Interviewer: The target is an mRNA interferase from Chloroflexota, possibly a single domain of it: MARAPLRGEVWTVDLSPTRGDEQDLIRPAVVISSDSFNRSAAGLVMVLPVTRTRREIPFHVEVRPPEGGLRSTSYVLCDQIRTVAKERLGARRGEIAAMTMNRVAERLRVLLEL

The starting antibody Fv, numbered sequentially along each chain, is: VH: QVQLVQSGAEVKKPGSSVKVSCKASGGTIRDSKISWVRQAPGQGLEWMGWIVSTLDYTNYAQKFQGRVIITADESSNTAYMELNSLKSEDTAVYYCAKEEIYPSDDYVILLNTGMDIWGQGTMVTVSS VL: DIVLTQTPLSLPVSLGDQASISCRSSQSLLRSDGNNYLHWYLQKPGQSPKLLIYKASNRASGVPDRFSGSGSGTDFTLKISRVEAEDLGVYFCSQTYDHMKITFGAGTKLELK

In silico complex, binder last:
């Protein structure tokens, strides 16, 4: 990886092995960890998976193409935080808008009582 | 029935680059994880990396990180492996091989069932 | 990296013999789905490798039933019940438990006495 991923960026991520899942999965995800954490010697990044499946859950934030380099209307799964090694990040697809990231942050504050 | 046909043998000088092609027929590379594996004369098999073209996701063995570029072109149904800064130790037969995946537009499930179809191999000789 | 150790490195046989090849992994290849992510390949002289057995015990399409795979965790065995001339070559085990760092055993050469 030529440079550390930045908060708000959408990357393809290898989420293998996934919790409760018996198969390895690669999908888009939004980086939510701070830029300083992403550069740190920990070698880790915190991400939220992105799905096309609409579930009408208040903690799923809608993102419409072309935002984040996404091809279809998609949903950021704020209730499914994953911490992954940086090596699991593949192609950078883009970044989500600041307003969208603010909505993601609000959902995370509620979920985590911050 | 998928087949993988690779480009022909190459003779290269140290310090140069080689780009080997791997064309699929009877199926699409979209349904596959394409790995590159090399075999030096009289030696075993060495994995170099793989690509899932659906998400433009590549994974490289650490030994080759920075020297290898694996790409795919879905329109021509062809995967490529480029190895830069060639050394005499890079003399080997280079294979492409496919493994099944379950693709969709925005995710891929890796089945991890092994490499079931192999190309015929491409001999790359690096000599001065 | 997951190291795969094959024994023996060379296995001389007569046609019709039973052959048995071992592959030992430096860590367990068993995942929570109950599968072992260990595969066997045969490379005949002058040819590309061919998949024989996937996930420890499943024969790939077109592979004769004289080939069988067994084992779990760290210890795996490939057996050939009656060796035929077309079975001669080098057998490799490989793991995809760590799909990010695929590795191979050093190979076992099956050859005539």
């Amino acid at each position: 990886m030529a440079r550390a991923p930045l908060r708000g960026e959408v990357w393809t991520v290898d989420l293998s092995p996934t919790r409760g899942d018996e198969q390895d999965l690669i999908r888009p995800a939004v980086v939510i960890s701070s830029d300083s954490f992403n550069r740190s010697a920990a070698g880790l990044v915190m991400v939220l998976p992105v799905t096309r499946t609409r579930r009408e859950i208040p903690f799923h934030v809608e993102v419409r193409p072309p935002e984040g380099g996404l091809r279809s209307t998609s949903y950021v799964l704020c209730d499914q935080i994953r911490t992954v090694a940086k090596e699991r990040l593949g192609a950078r697809r883009g970044e989500i808008a600041a307003m969208t990231m603010n909505r993601v942050a609000e959902r995370l504050r509620v979920l985590l009582e911050l | 029935q998928v087949q993988l046909v690779q480009s022909g043998a190459e003779v290269k000088k140290p310090g140069s680059s080689v780009k080997v092609s791997c064309k699929a027929s009877g199926g699409t590379i979209r349904d596959s994880k394409i790995s590159w594996v090399r075999q030096a004369p009289g030696q075993g098999l060495e994995w170099m990396g793989w690509i899932v073209s659906t998400l433009d996701y590549t994974n490289y063995a650490q030994k080759f990180q920075g020297r290898v570029i694996i790409t795919a072109d879905e329109s021509s149904n062809t995967a490529y492996m480029e190895l830069n800064s060639l050394k005499s130790e890079d003399t080997a037969v280079y294979y492409c091989a496919k493994e099944e995946i379950y693709p969709s537009d925005d995710y891929v499930i890796l089945l991890n069932t092994g490499m079931d179809i192999w190309g015929q191999g491409t001999m790359v000789t690096v000599s001065s | 990296d997951i190291v795969l150790t094959q024994t023996p490195l060379s296995l001389p046989v007569s046609l019709g013999d039973q052959a048995s090849i071992s592959c030992r992994s430096s860590q367990s290849l068993l995942r929570s789905d109950g599968n072992n992510y260990l595969h066997w390949y045969l490379q005949k002289p002058g040819q590309s490798p061919k998949l024989l057995i996937y996930k420890a015990s499943n024969r790939a399409s077109g592979v004769p039933d004289r080939f069988s795979g067994s084992g779990s965790g760290t210890d795996f065995t490939l057996k050939i019940s009656r060796v035929e001339a077309e079975d001669l070559g080098v057998y490799f085990c490989s793991q995809t438990y760590d799909h990010m760092k695929i590795t191979f055993g050093a190979g076992t050469k099956l050859e005539l006495k």

Designer: Every structure and binding outcome here is a computational prediction, not a measurement.

Interviewer: In the first trial, how would binding shift with heavy-chain V108F + light-chain H99Y?

Designer: It would probably weaken sharply. Heavy-chain Val108 in CDR-H3 pairs backbones with target Ile26, and light-chain His99 in CDR-L3 hydrogen-bonds to target Asp14 and Asp24. The mutant cannot be placed reliably, and either mutation could be responsible.

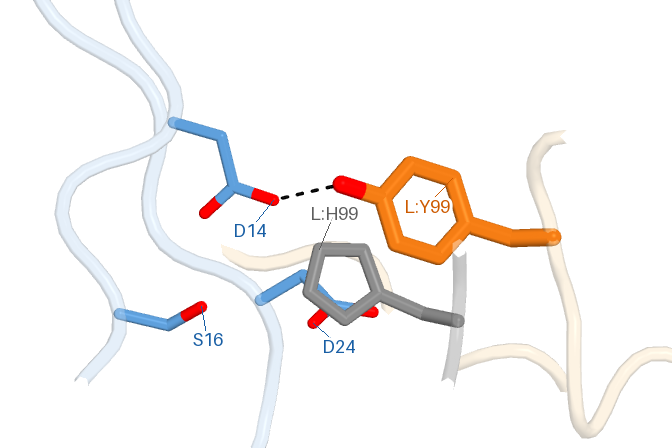
Light-chain H99Y near target Asp14, Ser16 and Asp24, with the old side chain gray, the new one orange and target residues blue. In every panel, a dashed line is a polar contact in that particular model; the text follows the consensus of the predictions, so the two can differ.

Interviewer: Up, down or flat for light-chain S32I + Y37K?

Designer: Flat, as predicted. Both CDR-L1 positions originally just graze target Glu22. The isoleucine rests against target Asp21 and Glu22, while the lysine finds no lasting partner. The starting design remains the incumbent.

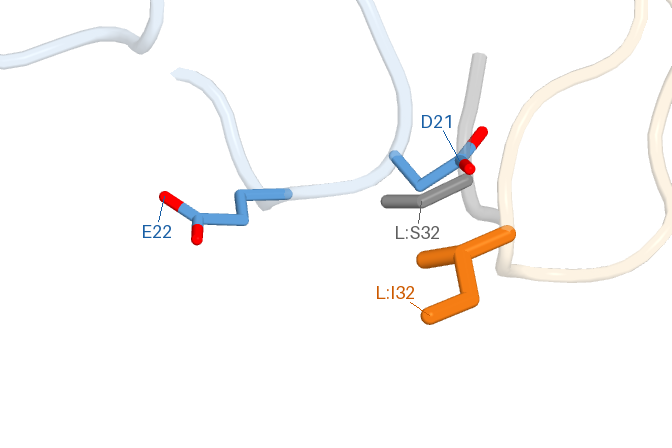
Light-chain S32I with target Asp21 and Glu22.

Interviewer: What does heavy-chain L55I + D105E do to binding?

Designer: It leaves predicted binding about unchanged. In CDR-H2, the isoleucine keeps leucine's contact with target Ile26 and adds Thr12 and Arg27. In CDR-H3, the longer glutamate makes a salt bridge to target Arg52, which the aspartate only brushes. The added contacts bring no net gain, and neither mutation is kept.

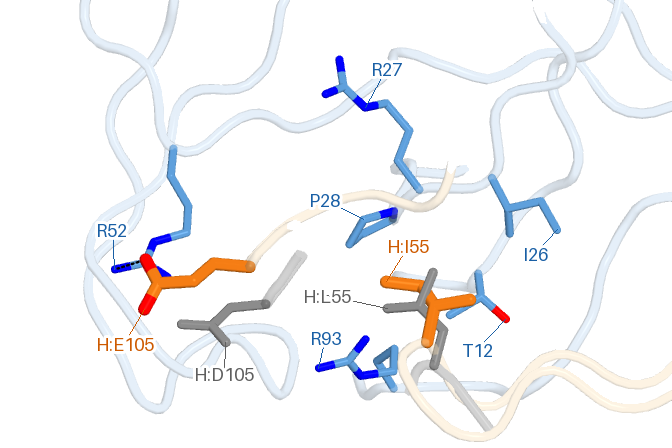
Heavy-chain L55I + D105E with target Thr12, Ile26, Arg27, Pro28, Arg52 and Arg93.

Interviewer: Does heavy-chain Y107F + light-chain H99S hurt binding?

Designer: Yes, it is predicted to. Heavy-chain Tyr107 in CDR-H3 lies against target Leu25 and Arg27, and phenylalanine removes its hydroxyl. Serine may be too short to bridge both target aspartates as light-chain His99 does. With no dependable pose, that remains a guess.

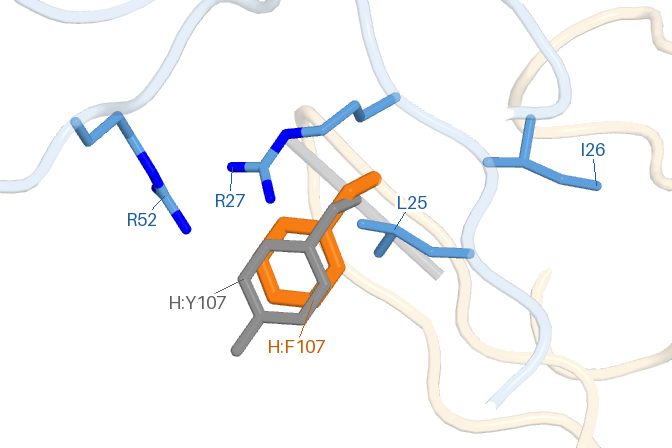
Heavy-chain Y107F with target Leu25, Ile26, Arg27 and Arg52.

Interviewer: Does heavy-chain D56E + P103V strengthen or weaken the complex?

Designer: It is predicted to strengthen it, and becomes the incumbent. The glutamate in CDR-H2 settles against target Ala91, which the aspartate hardly reaches. Position 103 in CDR-H3 has no steady target contact either way. Light-chain Asp33 no longer sits near the like-charged target Glu22, but that also happens in both neutral trials, so the contacts don't fully explain the gain.

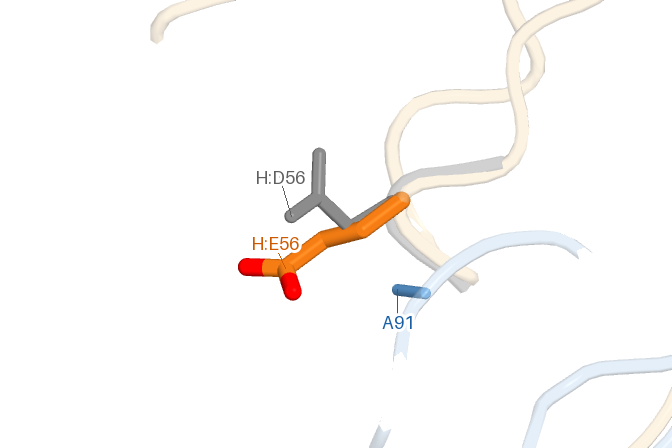
Heavy-chain D56E with target Ala91.

Interviewer: How would binding shift with light-chain K101R?

Designer: It would probably not shift. This CDR-L3 position keeps its positive charge, and neither side chain touches the target consistently. The lysine stays.

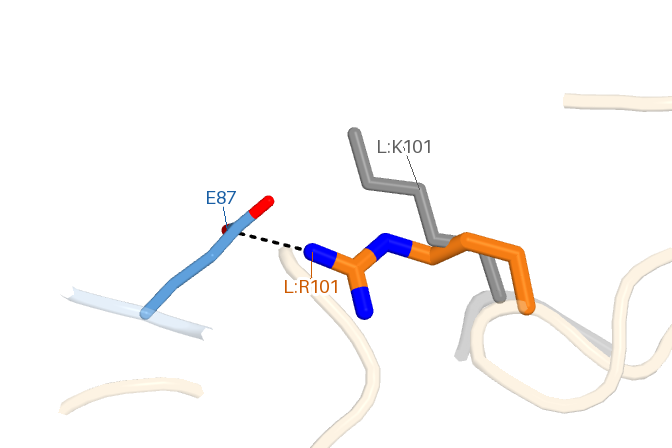
Light-chain K101R with target Glu87.

Interviewer: Up, down or flat for light-chain S32D + H99Y?

Designer: Far down in the prediction, with no trustworthy pose. Light-chain Ser32 has no steady contact in the incumbent, whereas His99 bonds to target Asp14 and Asp24. H99Y has now featured in two large losses, suggesting that tyrosine fits poorly between those acids. Still, the new aspartate could also be repelled by the target's acidic loop.

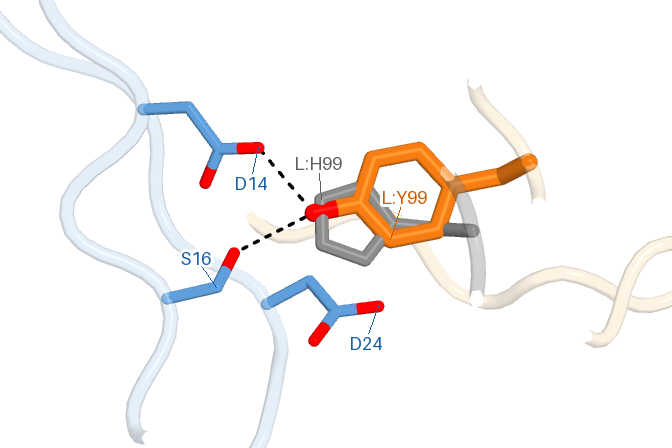
Light-chain H99Y with target Asp14, Ser16 and Asp24.

Interviewer: What does heavy-chain Y57K + V108I do?

Designer: It impairs predicted binding. Heavy-chain Tyr57 in CDR-H2 spreads over target Val13, Asp14, Ile26, Arg88 and Gly90, and hydrogen-bonds to the Arg88 backbone. Lysine gives up target Val13 and Asp14, picks up Leu89 and bonds to the Glu87 backbone instead. The isoleucine preserves the backbone bond to target Ile26, so I suspect the loss of the broad aromatic ring.

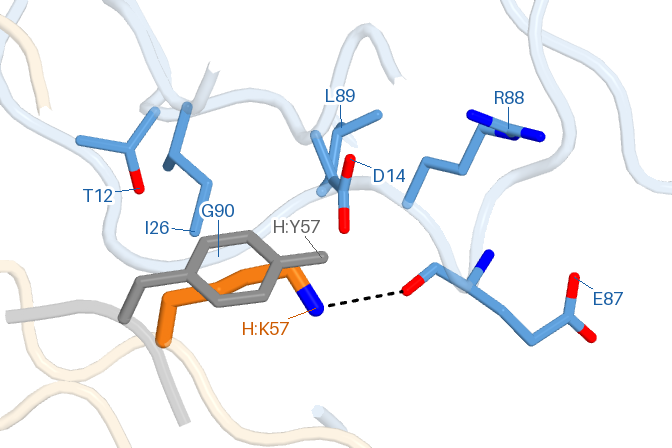
Heavy-chain Y57K with target Thr12, Asp14, Ile26, Glu87, Arg88, Leu89 and Gly90.

Interviewer: Does heavy-chain V108L + light-chain S32H hurt binding?

Designer: Yes, badly, according to the prediction. Heavy-chain Val108 binds target Ile26 through its backbone, and light-chain Ser32 has no regular partner. The mutant's placement is too uncertain for contacts to explain the drop.

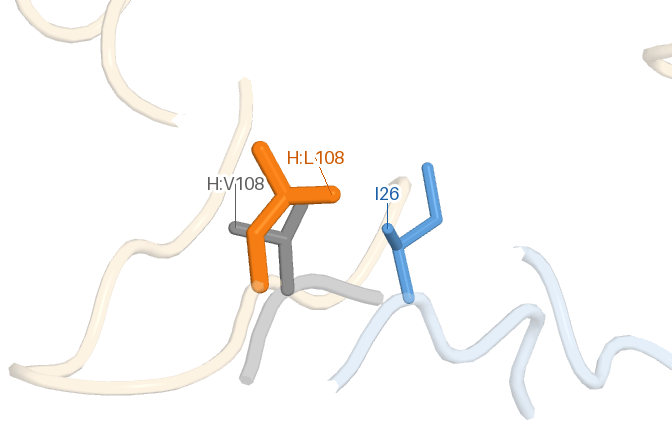
Heavy-chain V108L with target Ile26.

Interviewer: Does heavy-chain V108W + light-chain H99S strengthen or weaken the complex?

Designer: It weakens the modelled complex. Tryptophan keeps the backbone bond and adds packing on target Thr12 and Ile26, but heavy-chain Trp50 loses Ile26, and heavy-chain Tyr57 trades its bond to the target Arg88 backbone for one to Asp14. The serine holds target Asp24 but lets go of Asp14. Crowded neighbours and the broken histidine bridge could both contribute.

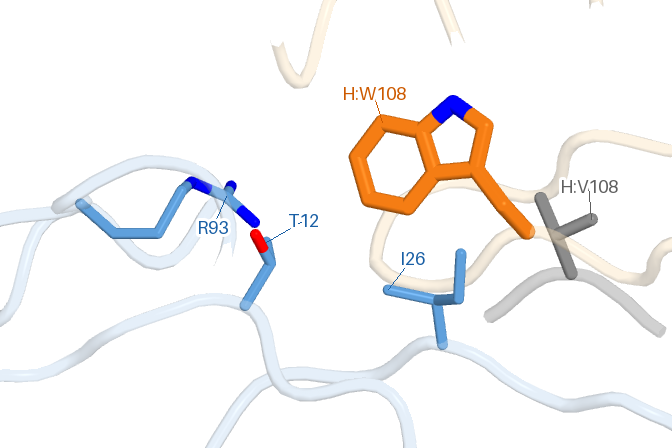
Heavy-chain V108W with target Thr12, Ile26 and Arg93.

Interviewer: How would binding shift with heavy-chain L110K?

Designer: It would likely weaken. Heavy-chain Leu110 in CDR-H3 pairs backbones with target Asp24 and lies against Asp24 and Ile26. Lysine retains all that and adds salt bridges to target Asp14 and Asp24, so lost contacts don't explain it. Perhaps stripping water from a charge beside the hydrophobic target Ile26 costs more than the bridges repay.

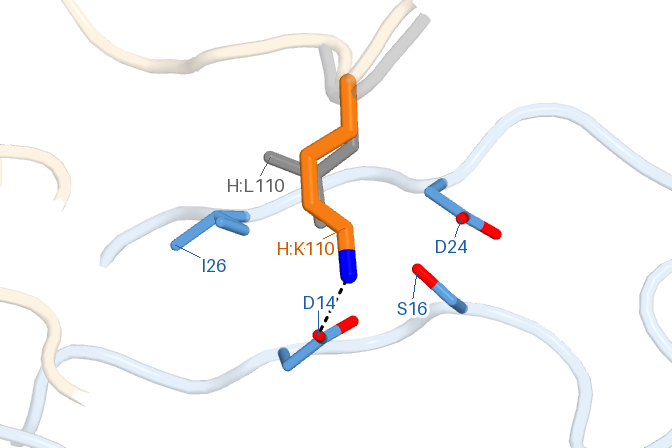
Heavy-chain L110K with target Asp14, Ser16, Asp24 and Ile26.

Interviewer: Up, down or flat for heavy-chain D105G + light-chain M100R?

Designer: Up, by prediction, and both mutations enter the incumbent. In CDR-L3, methionine simply leans on target Arg88. Arginine keeps that contact despite the like charge, and adds a salt bridge to target Asp14 and a hydrogen bond to the Glu87 backbone. Glycine surrenders the salt bridge that heavy-chain Asp105 by now makes with target Arg52, but heavy-chain Asp106 gains bridges to target Arg71 and Arg93. A more flexible loop may allow that, though the credit cannot be divided.

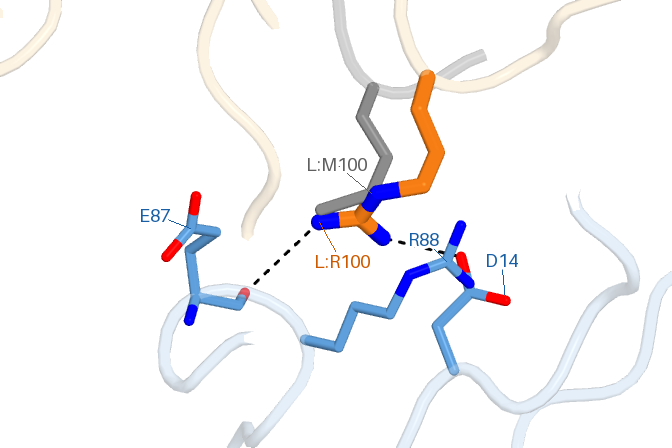
Light-chain M100R with target Asp14, Glu87 and Arg88.

Interviewer: What does heavy-chain L110P + light-chain S32N do?

Designer: It impairs binding in the model. Proline still touches target Asp24, but loses leucine's backbone bond to it and the packing on Ile26. Proline has no backbone NH to donate, which makes it the likelier cause. The asparagine gains a backbone bond to target Gly20 and rests on Asp21, where serine only skims the loop, but that does not rescue the pair.

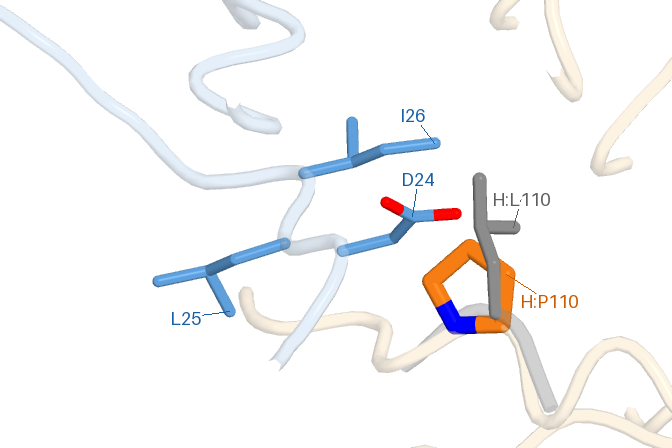
Heavy-chain L110P with target Asp24, Leu25 and Ile26.

Interviewer: Does light-chain R100N hurt binding?

Designer: Yes, the prediction worsens. Short, neutral asparagine scarcely reaches target Asp14, losing arginine's salt bridge there and its contacts with target Glu87 and Arg88. Heavy-chain Tyr107 also loses target Pro28 and its bond to the Val50 backbone. This lone mutation suggests that arginine's reach and charge matter.

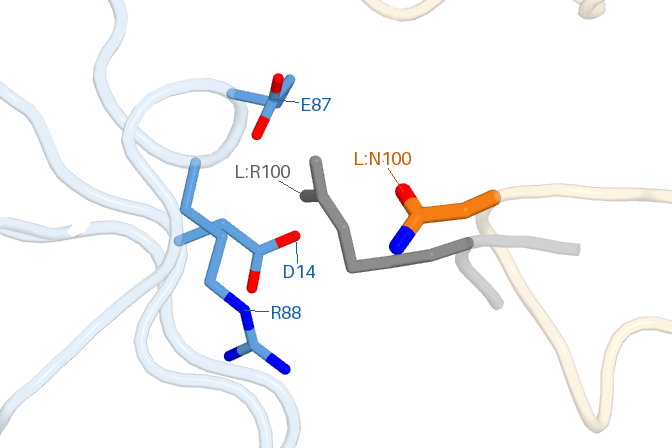
Light-chain R100N with target Asp14, Glu87 and Arg88.

Interviewer: Does heavy-chain V108Y + N112L strengthen or weaken the complex?

Designer: It is expected to weaken it. Leucine cannot replace the hydrogen bond from heavy-chain Asn112 in CDR-H3 to target Asp24. The tyrosine keeps the backbone bond and packs on target Ile26, but heavy-chain Trp50 again loses Ile26, and heavy-chain Tyr57 again loses its bond to target Arg88. That echoes V108W, so a large ring here may displace its neighbours.

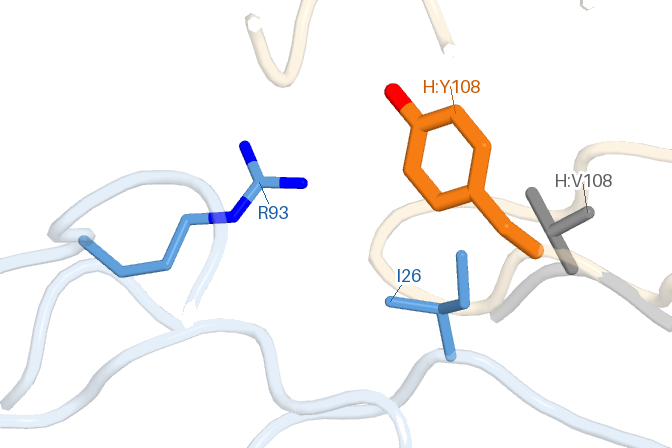
Heavy-chain V108Y with target Ile26 and Arg93.

Interviewer: How would binding shift with heavy-chain D106H + light-chain R100S?

Designer: It would likely weaken a great deal. The histidine in CDR-H3 touches target Pro28 and Arg52 but forfeits aspartate's salt bridges to Arg71 and Arg93. The serine has no stable contact, so arginine's bridge to target Asp14 goes too. Removing charge pairs at separate sites plausibly explains the size of the loss.

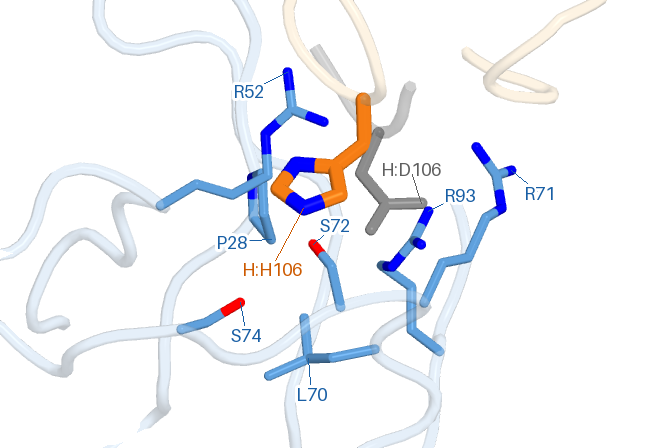
Heavy-chain D106H with target Pro28, Arg52, Leu70, Arg71, Ser72, Ser74 and Arg93.

Interviewer: Up, down or flat for heavy-chain I109T?

Designer: Strongly up in the prediction, making it the incumbent. Both side chains at this CDR-H3 position rest on target Gln23, and heavy-chain Tyr107 loses its contact with target Leu25, so contacts don't explain the gain. Threonine keeps the beta-branched shape that favors an extended backbone, and its hydroxyl may suit this polar spot better.

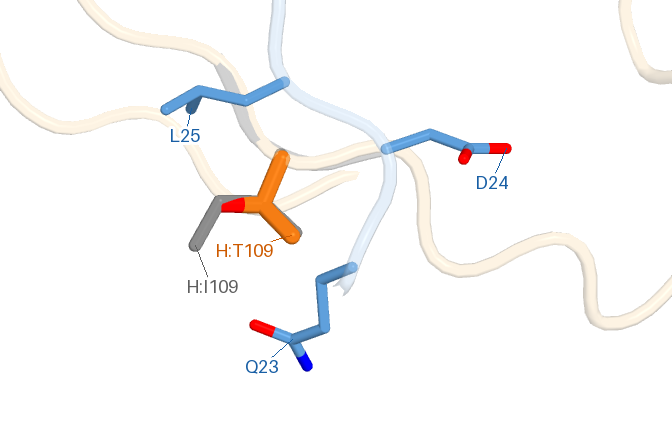
Heavy-chain I109T with target Gln23, Asp24 and Leu25.

Interviewer: Which design is best overall?

Designer: That last one, with heavy-chain D56E + P103V + D105G + I109T and light-chain M100R. It is predicted to bind far better than the start, with a confidently modelled interface. Its sequence is: VH: QVQLVQSGAEVKKPGSSVKVSCKASGGTIRDSKISWVRQAPGQGLEWMGWIVSTLEYTNYAQKFQGRVIITADESSNTAYMELNSLKSEDTAVYYCAKEEIYVSGDYVTLLNTGMDIWGQGTMVTVSS VL: DIVLTQTPLSLPVSLGDQASISCRSSQSLLRSDGNNYLHWYLQKPGQSPKLLIYKASNRASGVPDRFSGSGSGTDFTLKISRVEAEDLGVYFCSQTYDHRKITFGAGTKLELK

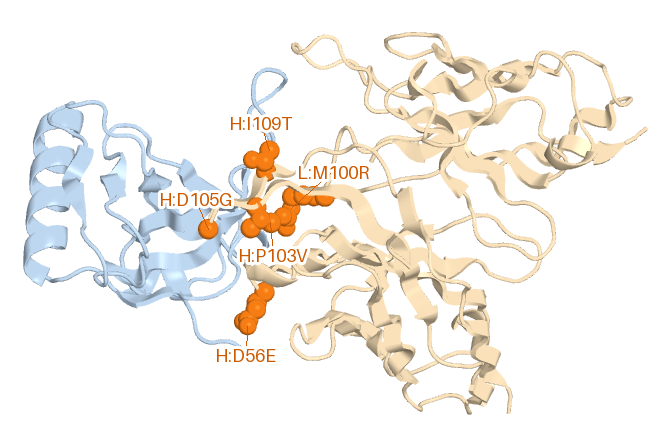
The final complex, with the target pale blue, the binder pale orange and side chains that differ from the start as orange spheres.

Interviewer: What does this target want from a binder?

Designer: The predictions favor a CDR-H3 that pairs backbones with target Ile26 and Asp24, through heavy-chain Val108 and Leu110, with a small polar Thr109 between them. Around target Ile26 they favor hydrophobic and aromatic packing from heavy-chain Trp50, Leu55, Tyr57 and Leu110.

Target Asp14 and Asp24 call for well-placed donors and positive charges: light-chain His99 to both, light-chain Arg100 to Asp14, and light-chain Arg31 and heavy-chain Asn112 to Asp24. Target Arg71 and Arg93 suit the acidic heavy-chain Asp106, while heavy-chain Tyr107 covers target Arg27, Pro28 and Val50 through Arg52.

The predictions disfavor lysine at heavy-chain 110 and short neutral residues at light-chain 100. Less certainly, since these mutations come in pairs, they disfavor large rings at heavy-chain 108, proline at heavy-chain 110, and replacing light-chain His99 or heavy-chain Tyr57, Asp106 or Asn112. Extra contacts alone, even salt bridges, do not guarantee better predicted binding.